# Substitutions in a minibinder against UPF0235 protein DRN01_01030

The target is UPF0235 protein DRN01_01030 from Thermoplasmata.

Target sequence: MTNVDDSIGESMEGVTLKIHVSTNSKKNLFPAGYDEWRKSIEIHVTQPPQDNKANKEIIQIISNFFNTKTENVKIISGKSSREKRIMVLSMSKKEVIDKLRGAFDELQ

Starting binder sequence: NQQQRLEDLLELLDDANQYPYEGEYFLDGLSAAIKTGSPELFEKAREAEEEFIEAGERVVARARAIAAQ

Modelled complex:
């Protein structure tokens, strides 16, 4: 049972997401799954981890998924870690959860 | 410069704050794998072990780089 709510925080500016990153993947995929142990949304990126390449790709992938501008998606902690916290501005927790749950349903 | 050193130290702090949680994730995952005997949980524990080691190596490497400035 996936409880994606545990990975999502709410703020006045938008929502935060806890994500866990796999680099050097064959394709970009978000969401790529949910890690119940880490309470983190999995993301696969094709870029290597060096020199912010993976981070820039993460921002692009997440902004595309939420149909928002890259400037509305920020890594707020864990820039050098596979475990990261992402801020997505100007979205409600409900909107984010609904979109993620729809995407998880399609992973089957 | 002084601004760059501050940024490096803030990144070290971020790394150092993450490191204990990686250890906790590894040990909790390994304990669950042992309790259940699940091959999937042992594989997840092995991945968590790798990430725990990487996190520690990152802290030490960044601290040494800053100290060498």
């Amino acid at each position: 049972m996936t409880n994606v709510d545990d990975s999502i925080g709410e703020s006045m500016e938008g929502v935060t997401l806890k994500i866990h990153v796999s680099t050097n993947s064959k394709k970009n995929l978000f969401p790529a799954g949910y890690d119940e142990w880490r309470k983190s949304i999995e993301i696969h990126v094709t870029q290597p981890p060096q020199d912010n390449k993976a981070n820039k790709e993460i921002i692009q992938i997440i902004s595309n998924f939420f149909n928002t501008k890259t400037e509305n998606v920020k890594i707020i902690s864990g820039k050098s870690s596979r475990e990261k916290r992402i801020m997505v501005l100007s979205m409600s927790k409900k909107e984010v959860i609904d979109k993620l749950r729809g995407a998880f349903d399609e992973l089957q | 410069n002084q601004q760059q050193r501050l940024e490096d130290l803030l990144e070290l702090l971020d790394d150092a704050n993450q490191y204990p949680y990686e250890g906790e994730y590894f040990l909790d995952g390994l304990s669950a794998a042992i309790k259940t005997g699940s091959p999937e949980l042992f594989e997840k524990a092995r991945e968590a072990e790798e990430e725990f080691i990487e996190a520690g190596e990152r802290v030490v490497a960044r601290a040494r780089a800053i100290a060498a400035q």

All structures and binding effects described here are computed predictions, not laboratory measurements.

## Round 1: p.Asp28Glu and p.Glu50Asn

With p.Asp28Glu and p.Glu50Asn, predicted binding stays about where it was. The first lengthens an acid in binder helix 1, and the second removes a charge from helix 2. Neither design is placed reliably on the target, so no contacts can be compared. The starting binder remains the template, the best design so far, on which the next round builds.

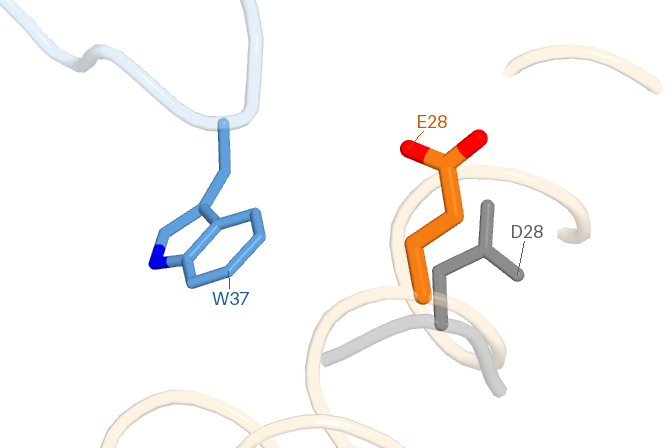
Binder p.Asp28Glu and target Trp37, with the old side chain in gray, the new one in orange and target residues in blue. Only one of the repeated predictions is pictured each time, with dashes for its possible hydrogen bonds; a bond that most other predictions lack is treated as absent in the text.

## Round 2: p.Tyr25Phe and p.Glu50Gln

The pair p.Tyr25Phe and p.Glu50Gln is predicted to be roughly neutral for binding. Both are conservative: the helix 1 ring loses its hydroxyl, and the helix 2 acid becomes an amide. The binding mode stays uncertain, and neither is kept.

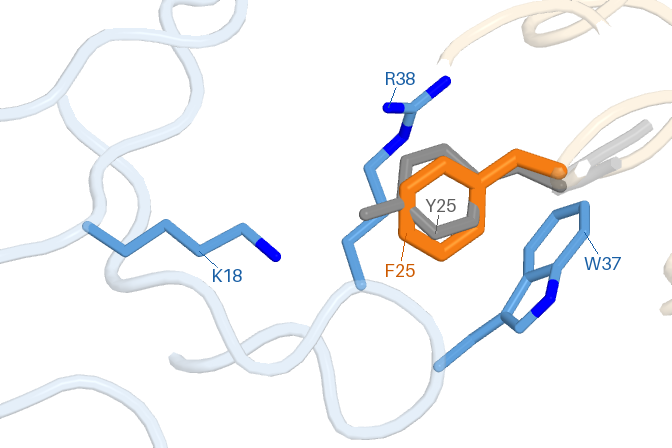
Binder p.Tyr25Phe with target Lys18, Trp37 and Arg38.

## Round 3: p.Glu51Tyr and p.Arg58Asn

The model suggests that p.Glu51Tyr and p.Arg58Asn leave affinity lower than before. Helix 2 trades an acid for an aromatic ring and a long base for a short amide. Without a dependable pose, the loss cannot be traced to either. The template stands.

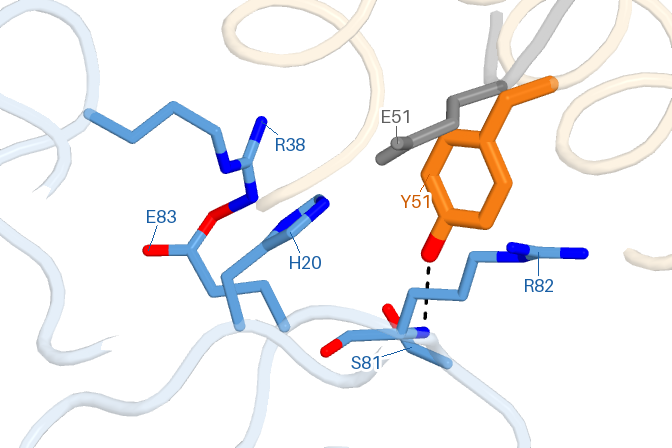
Binder p.Glu51Tyr with target His20, Arg38, Ser81, Arg82 and Glu83.

## Round 4: p.Glu47Val, p.Glu50Arg and p.Glu51Arg

When it comes to p.Glu47Val, p.Glu50Arg and p.Glu51Arg, predicted binding gets worse. Three neighboring acids on helix 2 give way to a hydrophobic residue and two bases. This sharp shift toward positive charge may be responsible, but the complex is too uncertain to show it. The set is dropped.

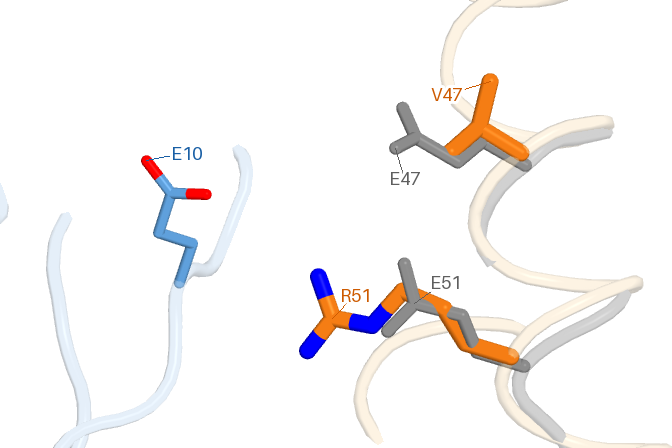
Binder p.Glu51Arg and p.Glu47Val with target Glu10, the old binder overlaid on the new pose.

## Round 5: p.Asp14Asn, p.Glu22Lys and p.Glu51Ser

The combination of p.Asp14Asn, p.Glu22Lys and p.Glu51Ser is predicted to be unfavorable for binding. It neutralizes one acid on each helix and reverses the charge of another on helix 1. No trustworthy interface emerges, though the result again hints that some binder acids are useful. None is retained.

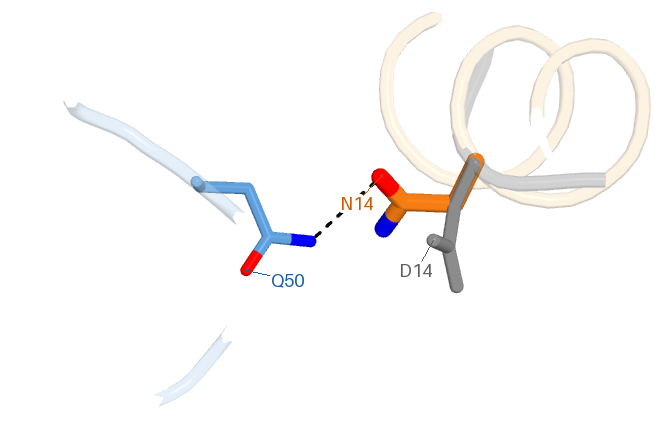
Binder p.Asp14Asn with target Gln50, the old binder overlaid on the new pose.

## Round 6: p.Glu22Asp, p.Glu51Ala and p.Arg62Leu

According to the model, p.Glu22Asp, p.Glu51Ala and p.Arg62Leu lower affinity. Helix 1 keeps its charge on a shorter side chain, while two charged helix 2 residues become nonpolar. The placement is unresolved and the template unchanged. Every variant lacking an acid at binder position 51 has so far fared worse, always alongside other substitutions.

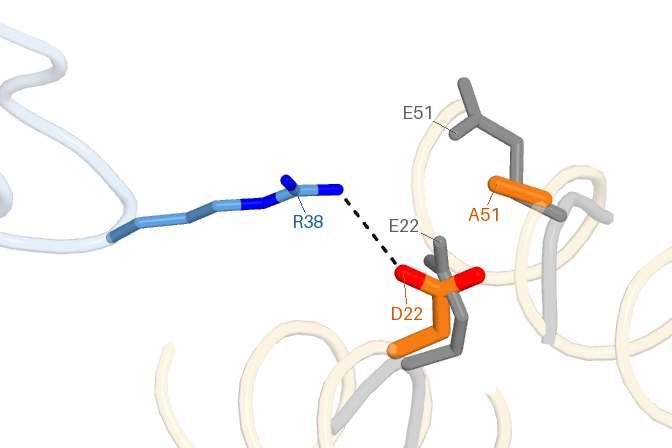
Binder p.Glu51Ala and p.Glu22Asp with target Arg38, the old binder overlaid on the new pose.

## Round 7: p.Glu22Ser, p.Gly29His and p.Glu51Asp

With p.Glu22Ser, p.Gly29His and p.Glu51Asp, predicted binding stays much the same. Helix 1 loses an acid and gains an imidazole, while position 51 keeps its carboxylate. That fits a preference for negative charge there, although no reliable contacts confirm it. The set is not adopted.

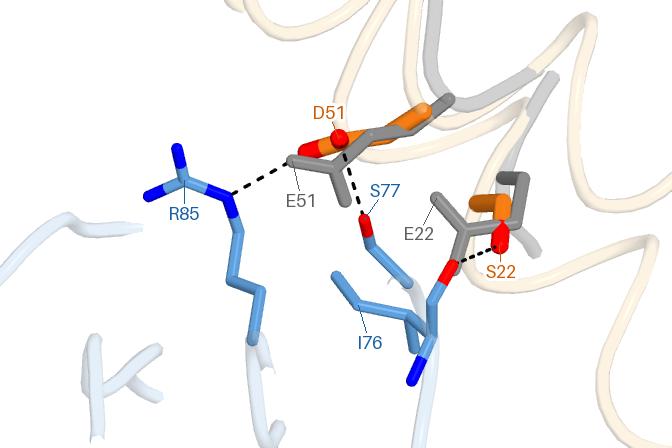
Binder p.Glu51Asp and p.Glu22Ser with target Ile76, Ser77 and Arg85, the old binder overlaid on the new pose.

## Round 8: p.Asp14Tyr, p.Asp15Thr and p.Glu22Trp

Together, p.Asp14Tyr, p.Asp15Thr and p.Glu22Trp are expected to be unfavorable for binding. Three helix 1 acids become two bulky aromatics and a small polar residue. With the binder's location still in doubt, added bulk cannot be distinguished from lost charge. All three are discarded.

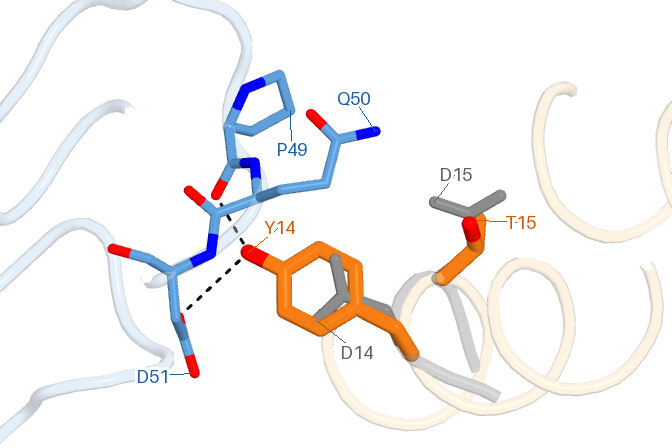
Binder p.Asp14Tyr and p.Asp15Thr with target Pro49, Gln50 and Asp51, the old binder overlaid on the new pose.

## Round 9: p.Asp14Ser and p.Tyr25Trp

The model suggests that p.Asp14Ser and p.Tyr25Trp leave affinity below the template's. Helix 1 loses a carboxylate and acquires a larger ring. There are no dependable contacts to explain the decline, but this is the third unfavorable variant that replaces binder Asp14. The pair is set aside.

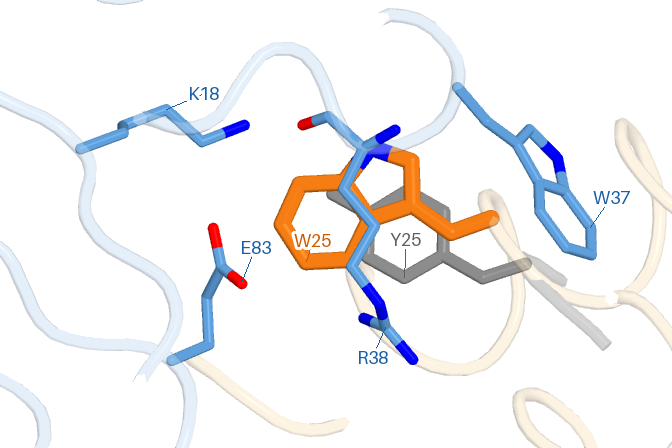
Binder p.Tyr25Trp with target Lys18, Trp37, Arg38 and Glu83.

## Round 10: p.Glu47Gln, p.Glu54Lys and p.Arg58Ala

In the case of p.Glu47Gln, p.Glu54Lys and p.Arg58Ala, predicted binding gets worse. Along one side of helix 2, an acid is neutralized, another becomes basic and an arginine is truncated. The pose is too uncertain to assign a cause, and the template is retained.

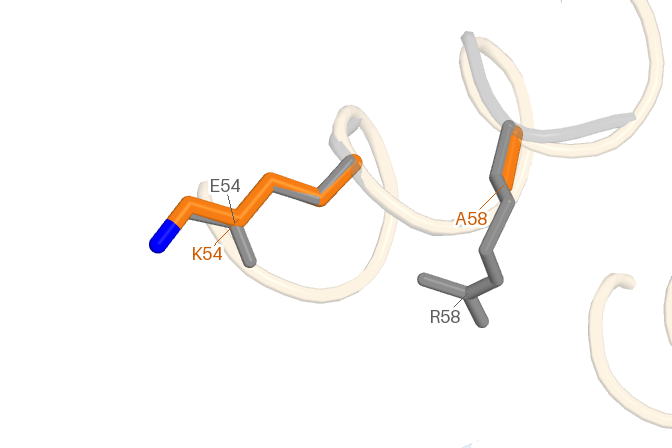
Binder p.Arg58Ala and p.Glu54Lys, the old binder overlaid on the new pose, with no target residue near enough to draw.

## Round 11: p.Gln18Ser, p.Asp28Met and p.Ala32Tyr

The set p.Gln18Ser, p.Asp28Met and p.Ala32Tyr is predicted to be about neutral for binding. It shortens a polar residue and adds hydrophobic surface late in helix 1, without settling the binder on the target. It is not carried forward.

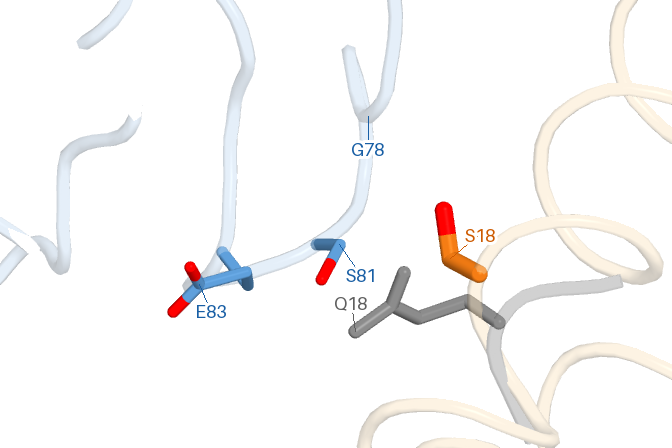
Binder p.Gln18Ser with target Gly78, Ser81 and Glu83.

## Round 12: p.Glu11Asp and p.Tyr25Thr

The model suggests that p.Glu11Asp and p.Tyr25Thr leave affinity higher than before. A defined binding mode appears for the first time. Both substitutions shorten helix 1 side chains: binder Asp11 only grazes target Lys79, while binder Thr25 rests against target Arg38. A compact residue at position 25 may let the helix approach more closely than the aromatic rings did, although the two effects are not separated. This design becomes the template.

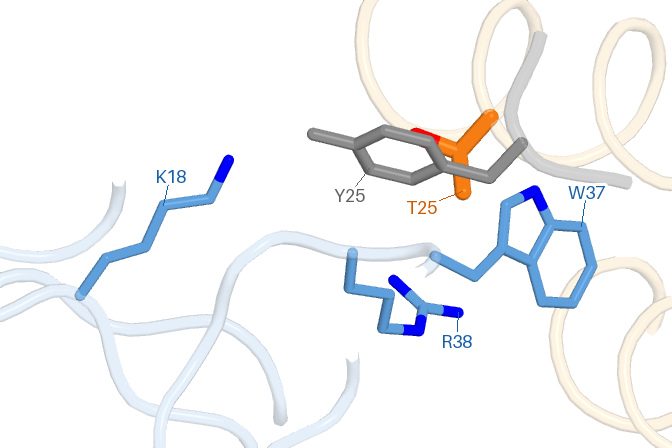
Binder p.Tyr25Thr with target Lys18, Trp37 and Arg38.

## Round 13: p.Asp14Ser and p.Asp28Gln

With p.Asp14Ser and p.Asp28Gln, predicted binding gets much worse. The defined pose is lost. In the template, binder Asp14 lies against target Ser77 and hydrogen bonds to the backbone of target Gly78 and Lys79, whereas binder Asp28 has no persistent partner. A carboxylate is well suited to accepting hydrogen bonds from a loop's backbone amides, and the shorter, neutral serine is a poor replacement. Loss of Asp14 is thus the likelier cause, though it is not tested alone. Both are rejected.

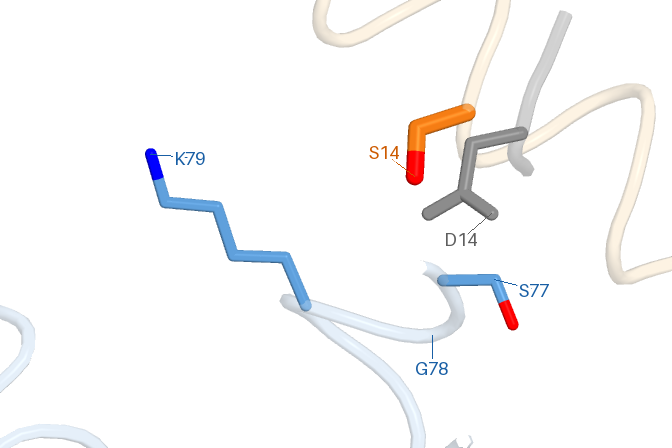
Binder p.Asp14Ser with target Ser77, Gly78 and Lys79.

## Round 14: p.Tyr21Arg, p.Ser31Pro and p.Lys44His

The combination of p.Tyr21Arg, p.Ser31Pro and p.Lys44His is predicted to be strongly favorable for binding. In helix 1, binder Tyr21 hydrogen bonded to target Lys18 and lay against target Glu83. Arg21 instead hydrogen bonds to target Ser77, while sitting near the similarly charged target Arg85. Binder position 31 makes no lasting contact as either serine or proline. In helix 2, His44 keeps the contact that Lys44 made with target Trp37 but gives up its salt bridges to target Asp35 and Glu42.

These local exchanges alone hardly explain so large a gain. However, binder Leu41 and Ala45 now also meet target Trp37, and Thr25 gains a backbone hydrogen bond with it. Closer seating around this tryptophan may account for the improvement, which cannot be credited to any one substitution. All three enter the template.

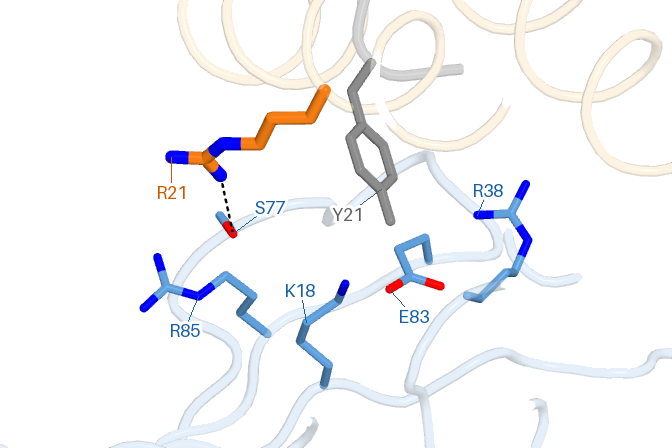
Binder p.Tyr21Arg with target Lys18, Arg38, Ser77, Glu83 and Arg85.

## Round 15: p.Thr25Gln, p.Leu41Tyr and p.Glu51Trp

According to the model, p.Thr25Gln, p.Leu41Tyr and p.Glu51Trp leave affinity far lower than before. The binder no longer has a reliable placement. In the template, Thr25 contacts target Trp37 and Arg38, and Leu41 contacts Trp37, so larger residues may crowd this loop. Binder Glu51 forms salt bridges with target Arg38 and Arg82 and a hydrogen bond with target His20. Tryptophan cannot supply that negative charge, consistent with the earlier losses whenever position 51 ceased to be acidic. Any of the three could contribute, and none is kept.

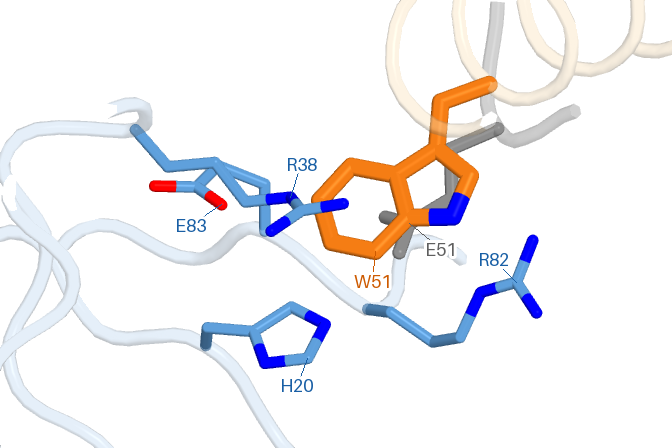
Binder p.Glu51Trp with target His20, Arg38, Arg82 and Glu83.

## Round 16: p.Asp14Ser and p.Asp28Gln

When p.Asp14Ser and p.Asp28Gln are applied to the current template, predicted binding gets much worse. As in round 13, the pose dissolves, taking with it the hydrogen bonds from binder Asp14 to the backbone of target Gly78 and Lys79. Binder Asp28 again had no stable contact to lose. The added contacts around target Trp37 apparently cannot compensate, and the template stands.

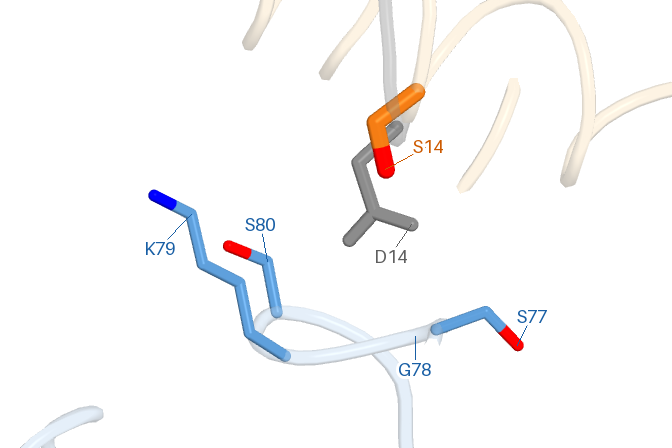
Binder p.Asp14Ser with target Ser77, Gly78, Lys79 and Ser80.

## Round 17: p.Gln18Asp and p.Ala48Ile

The pair p.Gln18Asp and p.Ala48Ile is predicted to be favorable for binding. In helix 1, binder Gln18 lay against target Ser81 and hydrogen bonded to the backbone of target Glu83. Asp18 instead hydrogen bonds to Ser81, and its charge may suit this lysine- and arginine-bearing loop. In helix 2, Ala48 touched only target Trp37, whereas Ile48 also reaches target Arg38, plausibly filling space beside the indole and the arginine's aliphatic stem. Binder His44 also gains a hydrogen bond to target Asp35. Both substitutions join the template, their separate contributions unknown.

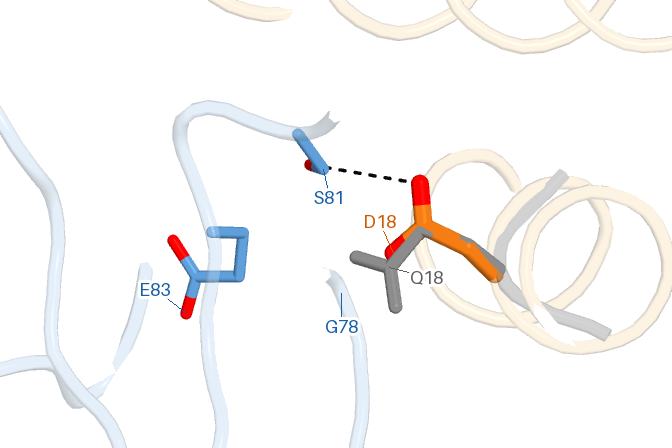
Binder p.Gln18Asp with target Gly78, Ser81 and Glu83.

## Round 18: p.Asn17Gln and p.Asp28Gln

The model suggests that p.Asn17Gln and p.Asp28Gln leave affinity about where it was. In helix 1, neither amide at position 17 engages the target consistently. Gln28 adds a hydrogen bond to the backbone of target Trp37 that Asp28 lacked, with no evident benefit. Its tolerance here strengthens the inference that p.Asp14Ser drove the losses in rounds 13 and 16. The pair is not adopted.

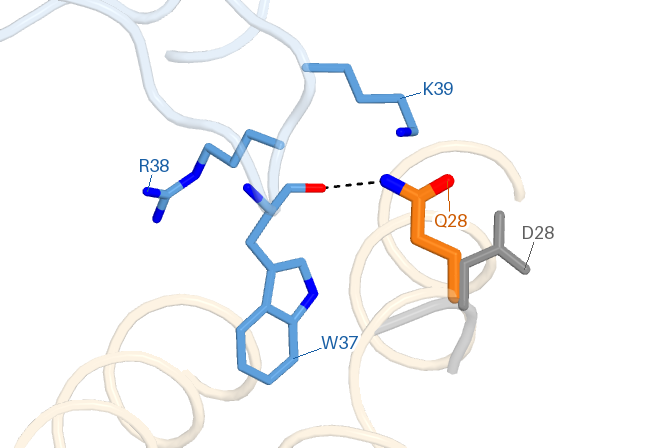
Binder p.Asp28Gln with target Trp37, Arg38 and Lys39.

## Final design

The best design is that of round 17, carrying p.Glu11Asp, p.Gln18Asp, p.Tyr21Arg, p.Tyr25Thr, p.Ser31Pro, p.Lys44His and p.Ala48Ile. It is predicted to bind far better than the starting binder, through a confidently modelled interface.

Final binder sequence: NQQQRLEDLLDLLDDANDYPREGETFLDGLPAAIKTGSPELFEHAREIEEEFIEAGERVVARARAIAAQ

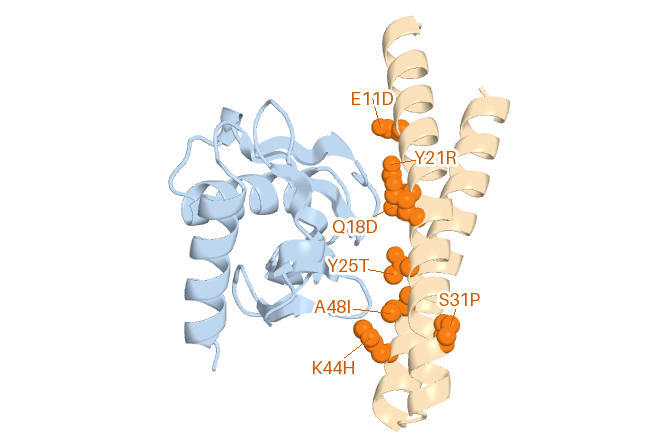
The final complex, with the target in pale blue, the binder in pale orange and side chains that differ from the start as orange spheres.

## What the predictions favor for this target

Around target Trp37 and Arg38, the predictions favor close contact from small or medium side chains. Binder Ala33, His44, Ala45 and Ile48 surround the tryptophan, His44 also hydrogen bonds to target Asp35, and compact Thr25 lies against the arginine.

Along target Ser77 to Arg82, they favor polar partners, especially acids. Binder Asp14 holds the backbone of target Gly78 and Lys79, and binder Asp18 and Glu22 hydrogen bond to target Ser81. On helix 2, Glu51 engages target His20, Arg38 and Arg82, while Glu54 forms a salt bridge with Arg82. Binder Arg58 and Arg62 add hydrogen bonds to target Ser80. Binder Arg21 is a less certain asset, since it ends up near target Arg85 without its earlier bond to Ser77.

The predictions argue most consistently against removing the acids at binder positions 14 and 51. They also disfavor returning to a large residue at position 25, and give little reason to vary positions 17 and 28. Because every round combines substitutions, these preferences for individual positions remain inferences.